The starting design is a 65-residue helical minibinder that lays its second helix against its target, the Activator of Hsp90 ATPase homologue 1/2-like C-terminal domain-containing protein from Alphaproteobacteria. All structures here are computed, so every effect on binding is a prediction rather than a measurement.

Target sequence: MQGPDADASMQGPDADASMQGSDADASMQGSDADASMQGSDADAAQRTMVIERLIKAPVATVWRAWMTPGSLPQWWGPDGFACRTRRIDLRQGGDWVFDMIGPDGTVYPNHHRFTLVQPETRIDYVLHHGENGPKHADARVSFEDIGGQTRVTLRMTFLTAADYAQARDFGAVELGRQTLGKLARFVGAG

Starting binder sequence: MLTLEEKLEIKAKKAFKKYPNPSSYFQFFFIAQFYYKNGVKDKEIPKRLGKRFKKLREEWLKSQQ

Modelled complex:
């Protein structure tokens, strides 16, 4: 029935198998004498996008807007994009499988697999290019109470520095800011 | 001066040259950024632009053979 758009990805069902970091530089790129410390945190930082927004709403309110199945699809995504949910289960180990519909009608299959859910504090999820598609990135979202308001921090770690550089060239940071802006508007803070 | 279609063609050709083997999210990021920067308001215009982008990509790929 469903011819998954992931048939090319089914040749390598794990995106990690199809795309390593640029030349596996995570192993040994730096000329620093302590190469072991170089290969883990420094490499991830080079491919991590960080977007923050202080939202004028309590943590519980912002958390519910994210972690409520009827709410998340209403606000997620850059301006002009909409979400069409195929299935949604916002628990640890659960999935949000959806299409993002661009303003030109182009369909972008998408999949968030939630790997950690700490209420009102933190969400970790893995992004895939659709159900059964290749991995795109890892995300961590933090919710911090700042005087009755919420600082939301989205950290997105791309598979490679090259993927990150391309995404930045095409405005991924601004698009992430738009997404958090839609969250702020959704909770009446913007 | 330049129409939205002309701006799209210029920007797309530069992007194809810079990223001949783009990531799977290339069109998503490109289209989102283009619409944002050009303040696209008319839904029929976005449909035409999406079709134009796909055609430009196809023509570019053929020209690289």
């Amino acid at each position: 029935m469903q011819g998954p758009d992931a048939d090319a990805s089914m040749q390598g069902p794990d995106a990690d198998a199809s795309m390593q970091g640029s030349d596996a530089d995570a192993s040994m790129q730096g000329s620093d004498a302590d190469a072991s410390m170089q290969g883990s945190d420094a490499d991830a930082a080079q491919r991590t996008m960080v977007i923050e927004r202080l939202i004028k709403a309590p943590v519980a309110t912002v958390w519910r807007a994210w972690m409520t199945p009827g709410s998340l699809p209403q606000w997620w995504g850059p301006d002009g994009f909409a979400c069409r949910t195929r299935r949604i289960d916002l628990r640890q180990g659960g999935d949000w499988v959806f299409d993002m519909i661009g303003p030109d009608g182009t369909v972008y299959p998408n999949h968030h697999r939630f790997t950690l859910v700490q209420p009102e504090t933190r969400i970790d999820y893995v992004l895939h290019h659709g159900e059964n598609g290749p991995k795109h990135a890892d995300a961590r979202v933090s919710f911090e109470d700042i005087g009755g308001q919420t600082r939301v921090t989205l950290r997105m770690t791309f598979l490679t520095a090259a993927d990150y550089a391309q995404a930045r060239d095409f405005g991924a940071v601004e698009l992430g800011r738009q997404t958090l802006g839609k969250l702020a508007r959704f909770v009446g803070a913007g | 001066m330049l129409t939205l279609e002309e701006k799209l063609e210029i920007k797309a050709k530069k992007a194809f040259k810079k990223y001949p083997n783009p990531s799977s999210y290339f069109q998503f990021f490109f289209i989102a950024q283009f619409y944002y920067k050009n303040g696209v308001k008319d839904k029929e215009i976005p449909k035409r632009l999406g079709k134009r982008f796909k055609k430009l990509r196809e023509e570019w790929l053929k020209s690289q053979q």

Binder residues A15, Y19, F26, F29, F30 and Q33 gather around target F170, while binder K18 and Y19 make polar contacts with neighbouring D169. Binder F28 meets a second hydrophobic patch around target F81, and the third helix reaches the target loop carrying P103 and D104. This design is the first running best.

Problem: Binder Y19 lies against target Q166, D169 and F170 and hydrogen-bonds to D169, while binder K47 grazes target D104. What is the binding outcome of Y19Q with K47R?

Solution: A predicted reduction, so the starting design stays. The variant cannot be placed with confidence. Losing the tyrosine ring beside target F170 is a plausible cause, though the two mutations are not separated.

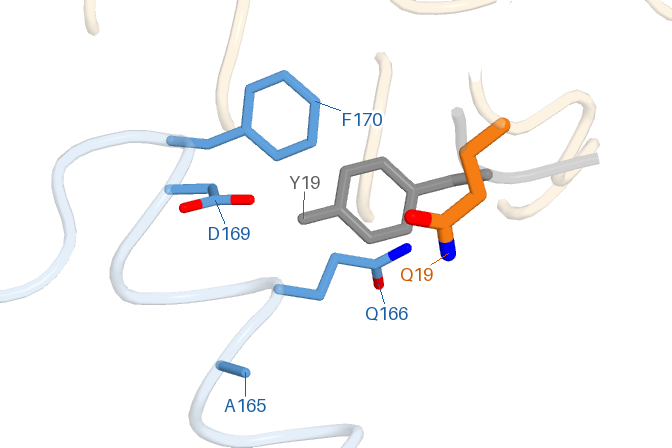
Y19Q overlaid on the earlier pose near target Q166, D169 and F170, with the old side chain gray, the new one orange and target residues blue. In every panel, a dashed line is a polar contact in that particular model; the text goes by what most predictions agree on, which may be fewer bonds.

Problem: Binder Q33 rests on target F170 and hydrogen-bonds to its backbone. Does Q33H damage the interface?

Solution: No, binding is expected to hold, though the running best is unchanged. The pose shifts, and H33 touches target F170 and G171 without the hydrogen bond. That bond may be dispensable, or the ring's packing may compensate.

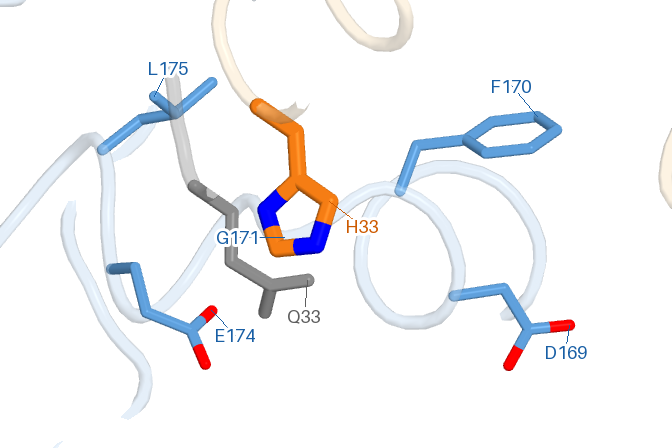
Q33H beside target F170, G171 and E174.

Problem: Binder F29, on the second helix, contacts target A167 and F170. Does F29T make this a better binder?

Solution: No, a worse one by prediction, and it is dropped. No reliable pose emerges. Threonine is small, polar and less comfortable in a helix, so it probably cannot replace the ring on this hydrophobic surface.

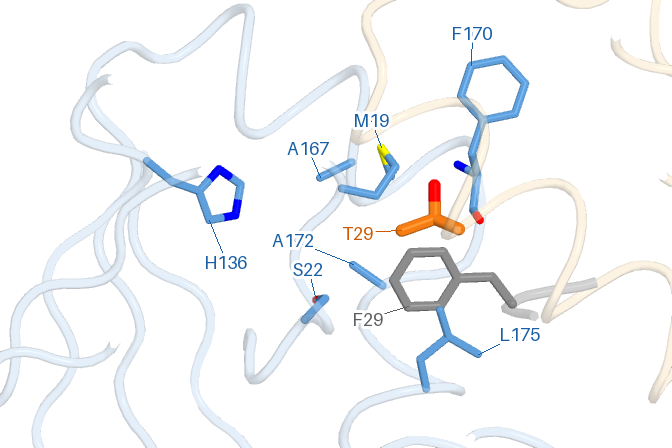
F29T among target A167, F170, A172 and L175.

Problem: Binder Q33 bonds to the backbone of target F170, and binder G50 only brushes target D104. What happens to binding with Q33K and G50R?

Solution: Predicted binding falls, and neither mutation is kept. With no dependable pose, the cause is uncertain. Since histidine is tolerated at 33 without the hydrogen bond, lysine's charge or arginine's bulk may matter more than that bond.

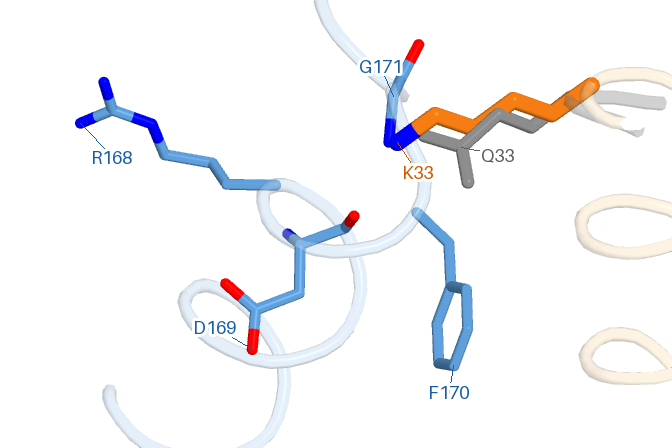
Q33K overlaid on the earlier pose near target D169, F170 and G171.

Problem: Binder F28 sits against target P78, F81 and Y108, and binder Y35 leans on target P103. Do F28V and Y35E harm the interface?

Solution: Yes, modelled binding suffers badly, and the pair is discarded. The variant finds no convincing placement. Trading two aromatic rings for a short branched side chain and a charged one probably strips away hydrophobic contact.

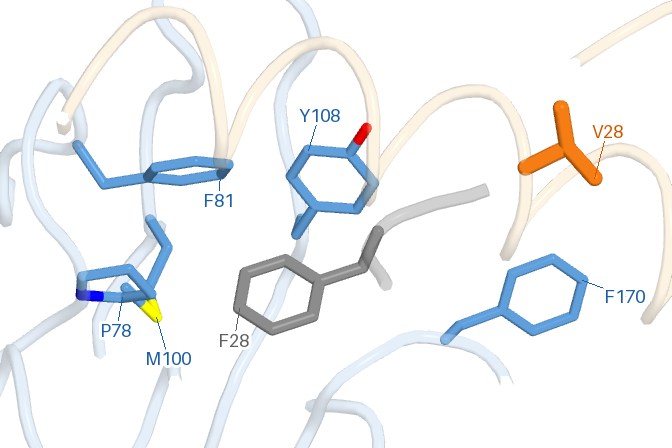
F28V overlaid on the earlier pose near target P78, F81 and Y108.

Problem: The ring of binder F28 spans target P78, F81 and Y108. Does F28M alone make a better binder?

Solution: Yes, a far better one by prediction, and it becomes the running best. M28 keeps target F81 and Y108 and exchanges P78 for M100, while binder F26 gains contact with target D163. Methionine is hydrophobic yet flexible, so it probably follows this patch more closely than a rigid ring.

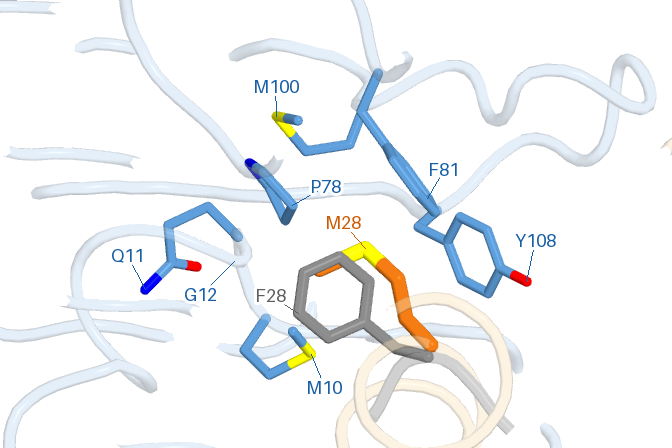
F28M among target P78, F81, M100 and Y108.

Problem: Binder M28 now nestles against target F81, M100 and Y108. What is the binding outcome of M28Y?

Solution: A large predicted reduction, so methionine stays. There is no trustworthy pose, but both phenylalanine and tyrosine now trail methionine, suggesting that a broad ring fits poorly here. Burying tyrosine's hydroxyl could add a further cost.

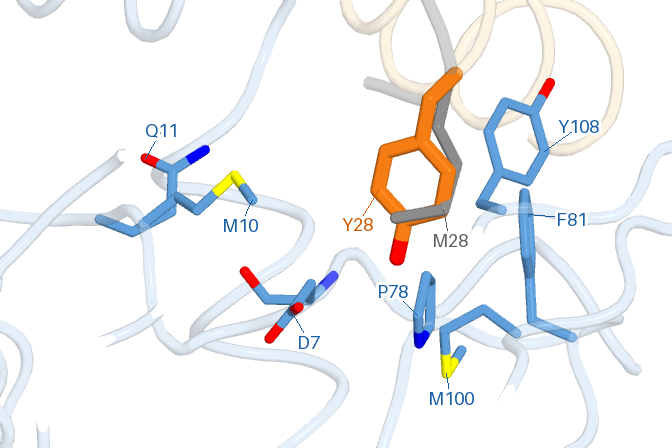
M28Y beside target F81, M100 and Y108.

Problem: Binder S23, in a loop, skims target Q2, G3, P4 and H129, while binder Q27 has no consistent partner. Do S23W and Q27K damage the interface?

Solution: Yes, binding is expected to suffer greatly, and both are left behind. The placement is uncertain, and the sparse original contacts do not explain the loss. Tryptophan might crowd the turn into the second helix.

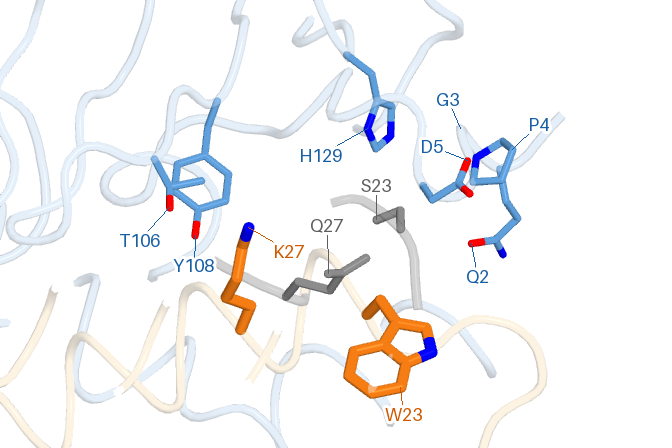
S23W and Q27K overlaid on the earlier pose near target P4, Y108 and H129.

Problem: In the running best, binder S24 lightly touches target P4 and Y108, and binder F29 contacts target A167, F170, A172 and L175. Do S24W and F29W improve the binder?

Solution: No, it is predicted to be about the same, and neither is adopted. In a shifted pose, W24 meets target D14, A15 and D16. W29 hydrogen-bonds to the backbone of target S9 and touches target M10, H136, F158 and L175, among others. Many new partners lie in the target's repetitive, probably flexible N-terminal stretch, where contact may be worth little.

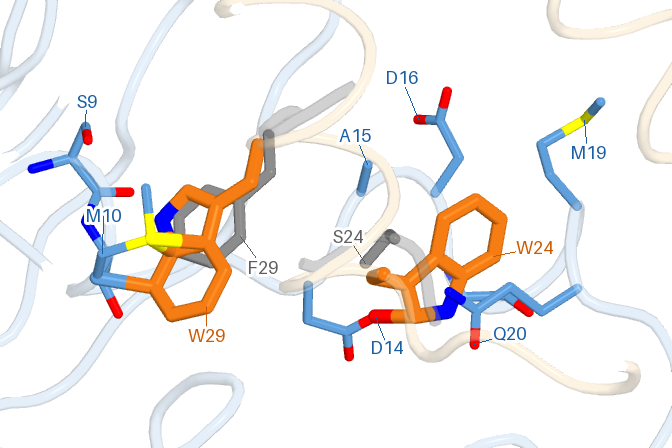
S24W and F29W near target S9, M10, D14, A15 and D16.

Problem: Binder S23 grazes target H129 and the target's N-terminus, while binder K54 rests on target T106 and hydrogen-bonds to it. How does binding respond to S23E with K54H?

Solution: It drops sharply in the prediction, and the running best stands. The binder shifts, and E23 hydrogen-bonds to target H129 but sits near the negative charge of D163. H54 only brushes target D104, T106 and Y108. Repulsion and the lost T106 bond may both contribute.

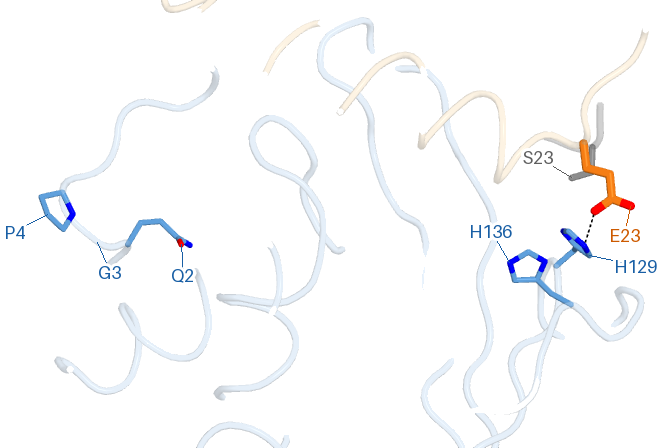
S23E near target P4, H129 and H136.

Problem: Binder Y25 lies on target H129 and H136, and binder Q33 now contacts target F170 and G171. Do Y25I and Q33F hurt the interface?

Solution: No, they are predicted to benefit binding, and both join the running best. The pose shifts, with I25 keeping both histidines and F33 adding target E174 to F170 and G171. More nonpolar packing may explain the gain, but neither mutation can be credited alone.

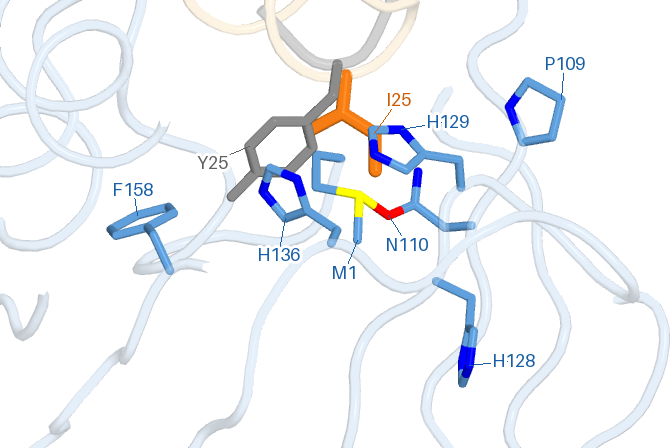
Y25I beside target H128, H129 and H136.

Problem: Binder S24 now skims target V107, Y108 and P109, while binder Y36 lies against target E174 and hydrogen-bonds to it. Do S24Q and Y36R make a better binder?

Solution: No, a far worse one as modelled, and it is set aside. No pose is reliable. Arginine could in principle pair with glutamate, but may not replace the tyrosine ring's packing, and S24Q could also contribute.

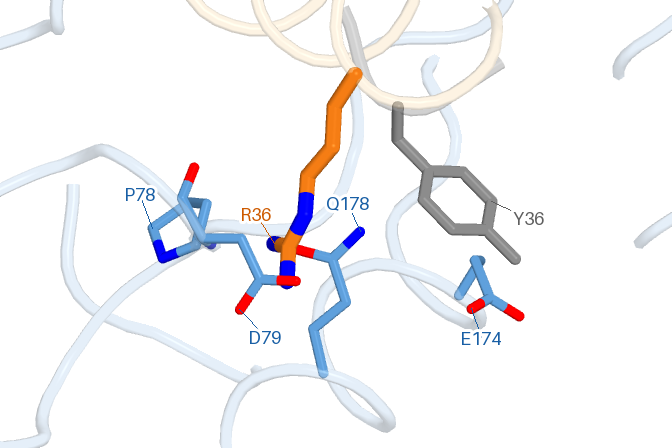
Y36R overlaid on the earlier pose near target E174 and Q178.

Problem: Binder K18 forms a salt bridge with target D169, and binder F33 covers target F170, G171 and E174. What is the binding outcome of K18Y with F33V?

Solution: A steep predicted reduction, so neither carries forward. The variant has no well-defined placement. Tyrosine cannot form the salt bridge, and valine is short and poorly suited to helices, so either could be responsible.

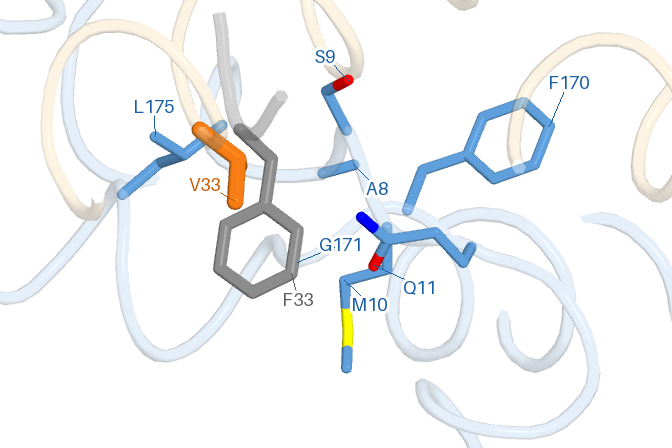
F33V overlaid on the earlier pose near target F170, G171 and L175.

Problem: Binder F26 touches target H136, D163, Q166, A167 and F170, and binder P46 sits on target P103 and D104. Do F26M and P46M damage the interface?

Solution: No, computed binding improves greatly, making this the running best. M26 keeps target Q166, A167 and F170, M46 reaches target G80 and P103, and binder K47 gains contact with P103. Flexibility may ease the fit at 26 while extra length bridges two target loops at 46, though their shares are unknown.

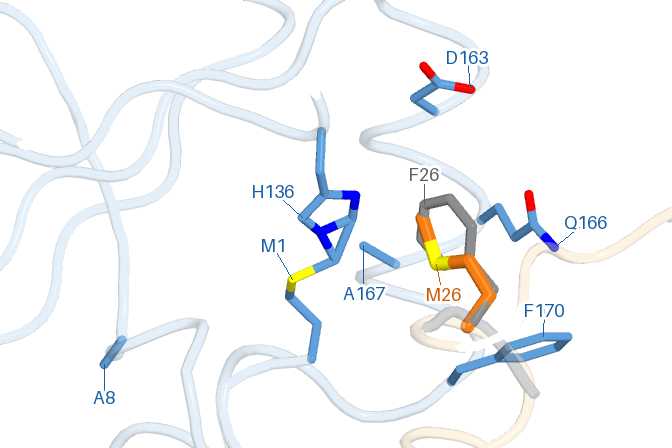
F26M among target H136, Q166, A167 and F170.

Problem: Binder Y19 still contacts target Q166, D169 and F170, hydrogen-bonding to D169, and binder M46 spans target G80 and P103. Do Y19V and M46F improve the binder?

Solution: No, it is predicted to be much worse, and both are rejected. The pose moves, leaving V19 with only target F170 and F46 with only target P103, while binder K47 loses target D104. Both variants that replace Y19 lose ground, suggesting that its ring and hydroxyl matter, although each carries a second mutation.

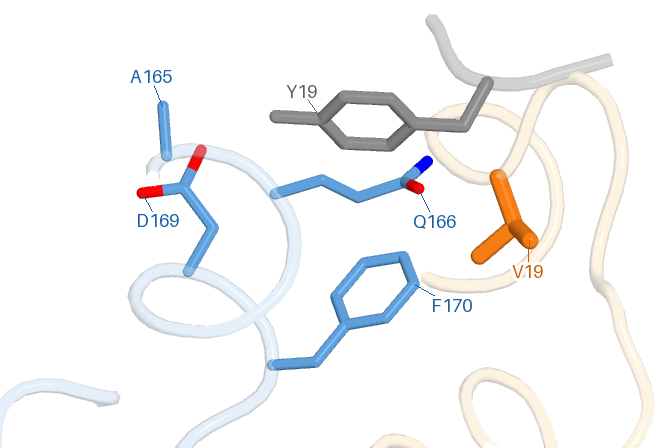
Y19V beside target Q166, D169 and F170.

Problem: Binder F33 rests on target F170, G171 and E174, and binder K47 lies along target P103 and D104. What do F33N and K47S do to binding?

Solution: No meaningful shift is predicted, so the running best remains. N33 touches target G171 and L175, while S47 hydrogen-bonds to the backbone of target P103 and keeps D104. Both positions may accept smaller polar residues, or a gain at one may offset a loss at the other.

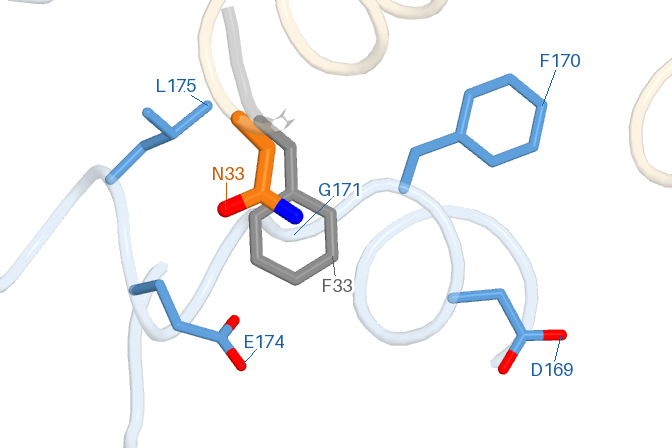
F33N near target F170, G171 and L175.

Problem: Binder M26 contacts target Q166, A167 and F170, and binder F29 now leans on target L175. Do M26Y and F29W harm the interface?

Solution: Yes, binding is expected to suffer, and the pair is not kept. Y26 retains the same partners, W29 adds target F170 and A172, and binder P22 and I31 reach target F170 and F81, respectively. However, binder A15 loses F170, Y19 loses Q166, and the K18 salt bridge to D169 breaks. The larger rings probably push the first helix away.

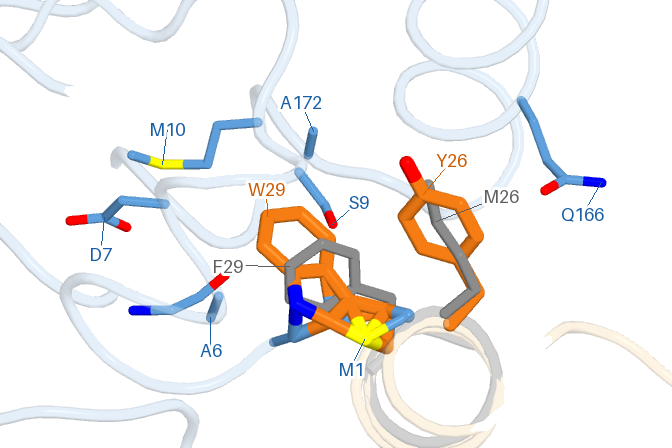
M26Y and F29W near target M10, Q166 and A172.

The best design overall carries Y25I, F26M, F28M, Q33F and P46M. It has a confidently modelled interface and is predicted to bind far better than the start.

Final binder sequence: MLTLEEKLEIKAKKAFKKYPNPSSIMQMFFIAFFYYKNGVKDKEIMKRLGKRFKKLREEWLKSQQ

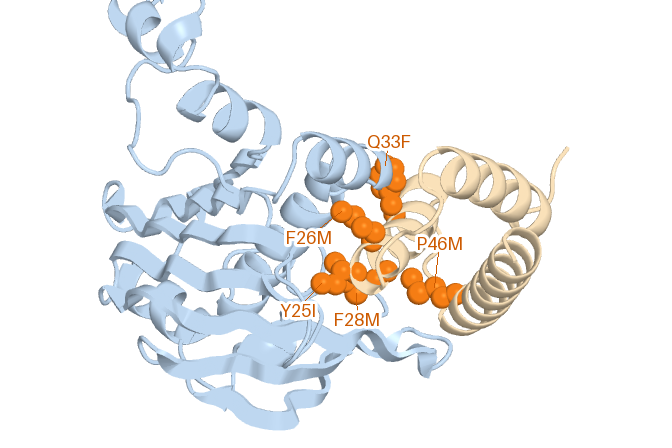
The final complex, with the target pale blue, the binder pale orange and side chains that differ from the start as orange spheres.

The predictions favor a binder that surrounds target F170 with hydrophobic side chains, here A15, Y19, M26, F30 and F33, while K18 and Y19 hold target D169. The clearest single preference is flexible methionine at binder position 28, against target F81, M100 and Y108. Methionines at 26 and 46 are favored as a pair, as are I25 and F33, although 33 also tolerates some neutral polar residues. The models also favor keeping binder F29 on target L175, Y35 on F81 and P103, and Y36 on E174.

They disfavor phenylalanine or tyrosine at binder position 28 and threonine at 29. With less certainty, because the mutations come in pairs, they also disfavor bulk or negative charge at 23, replacing K18 or Y19, and enlarging 26 and 29 together at the expense of the contacts around target D169 and F170.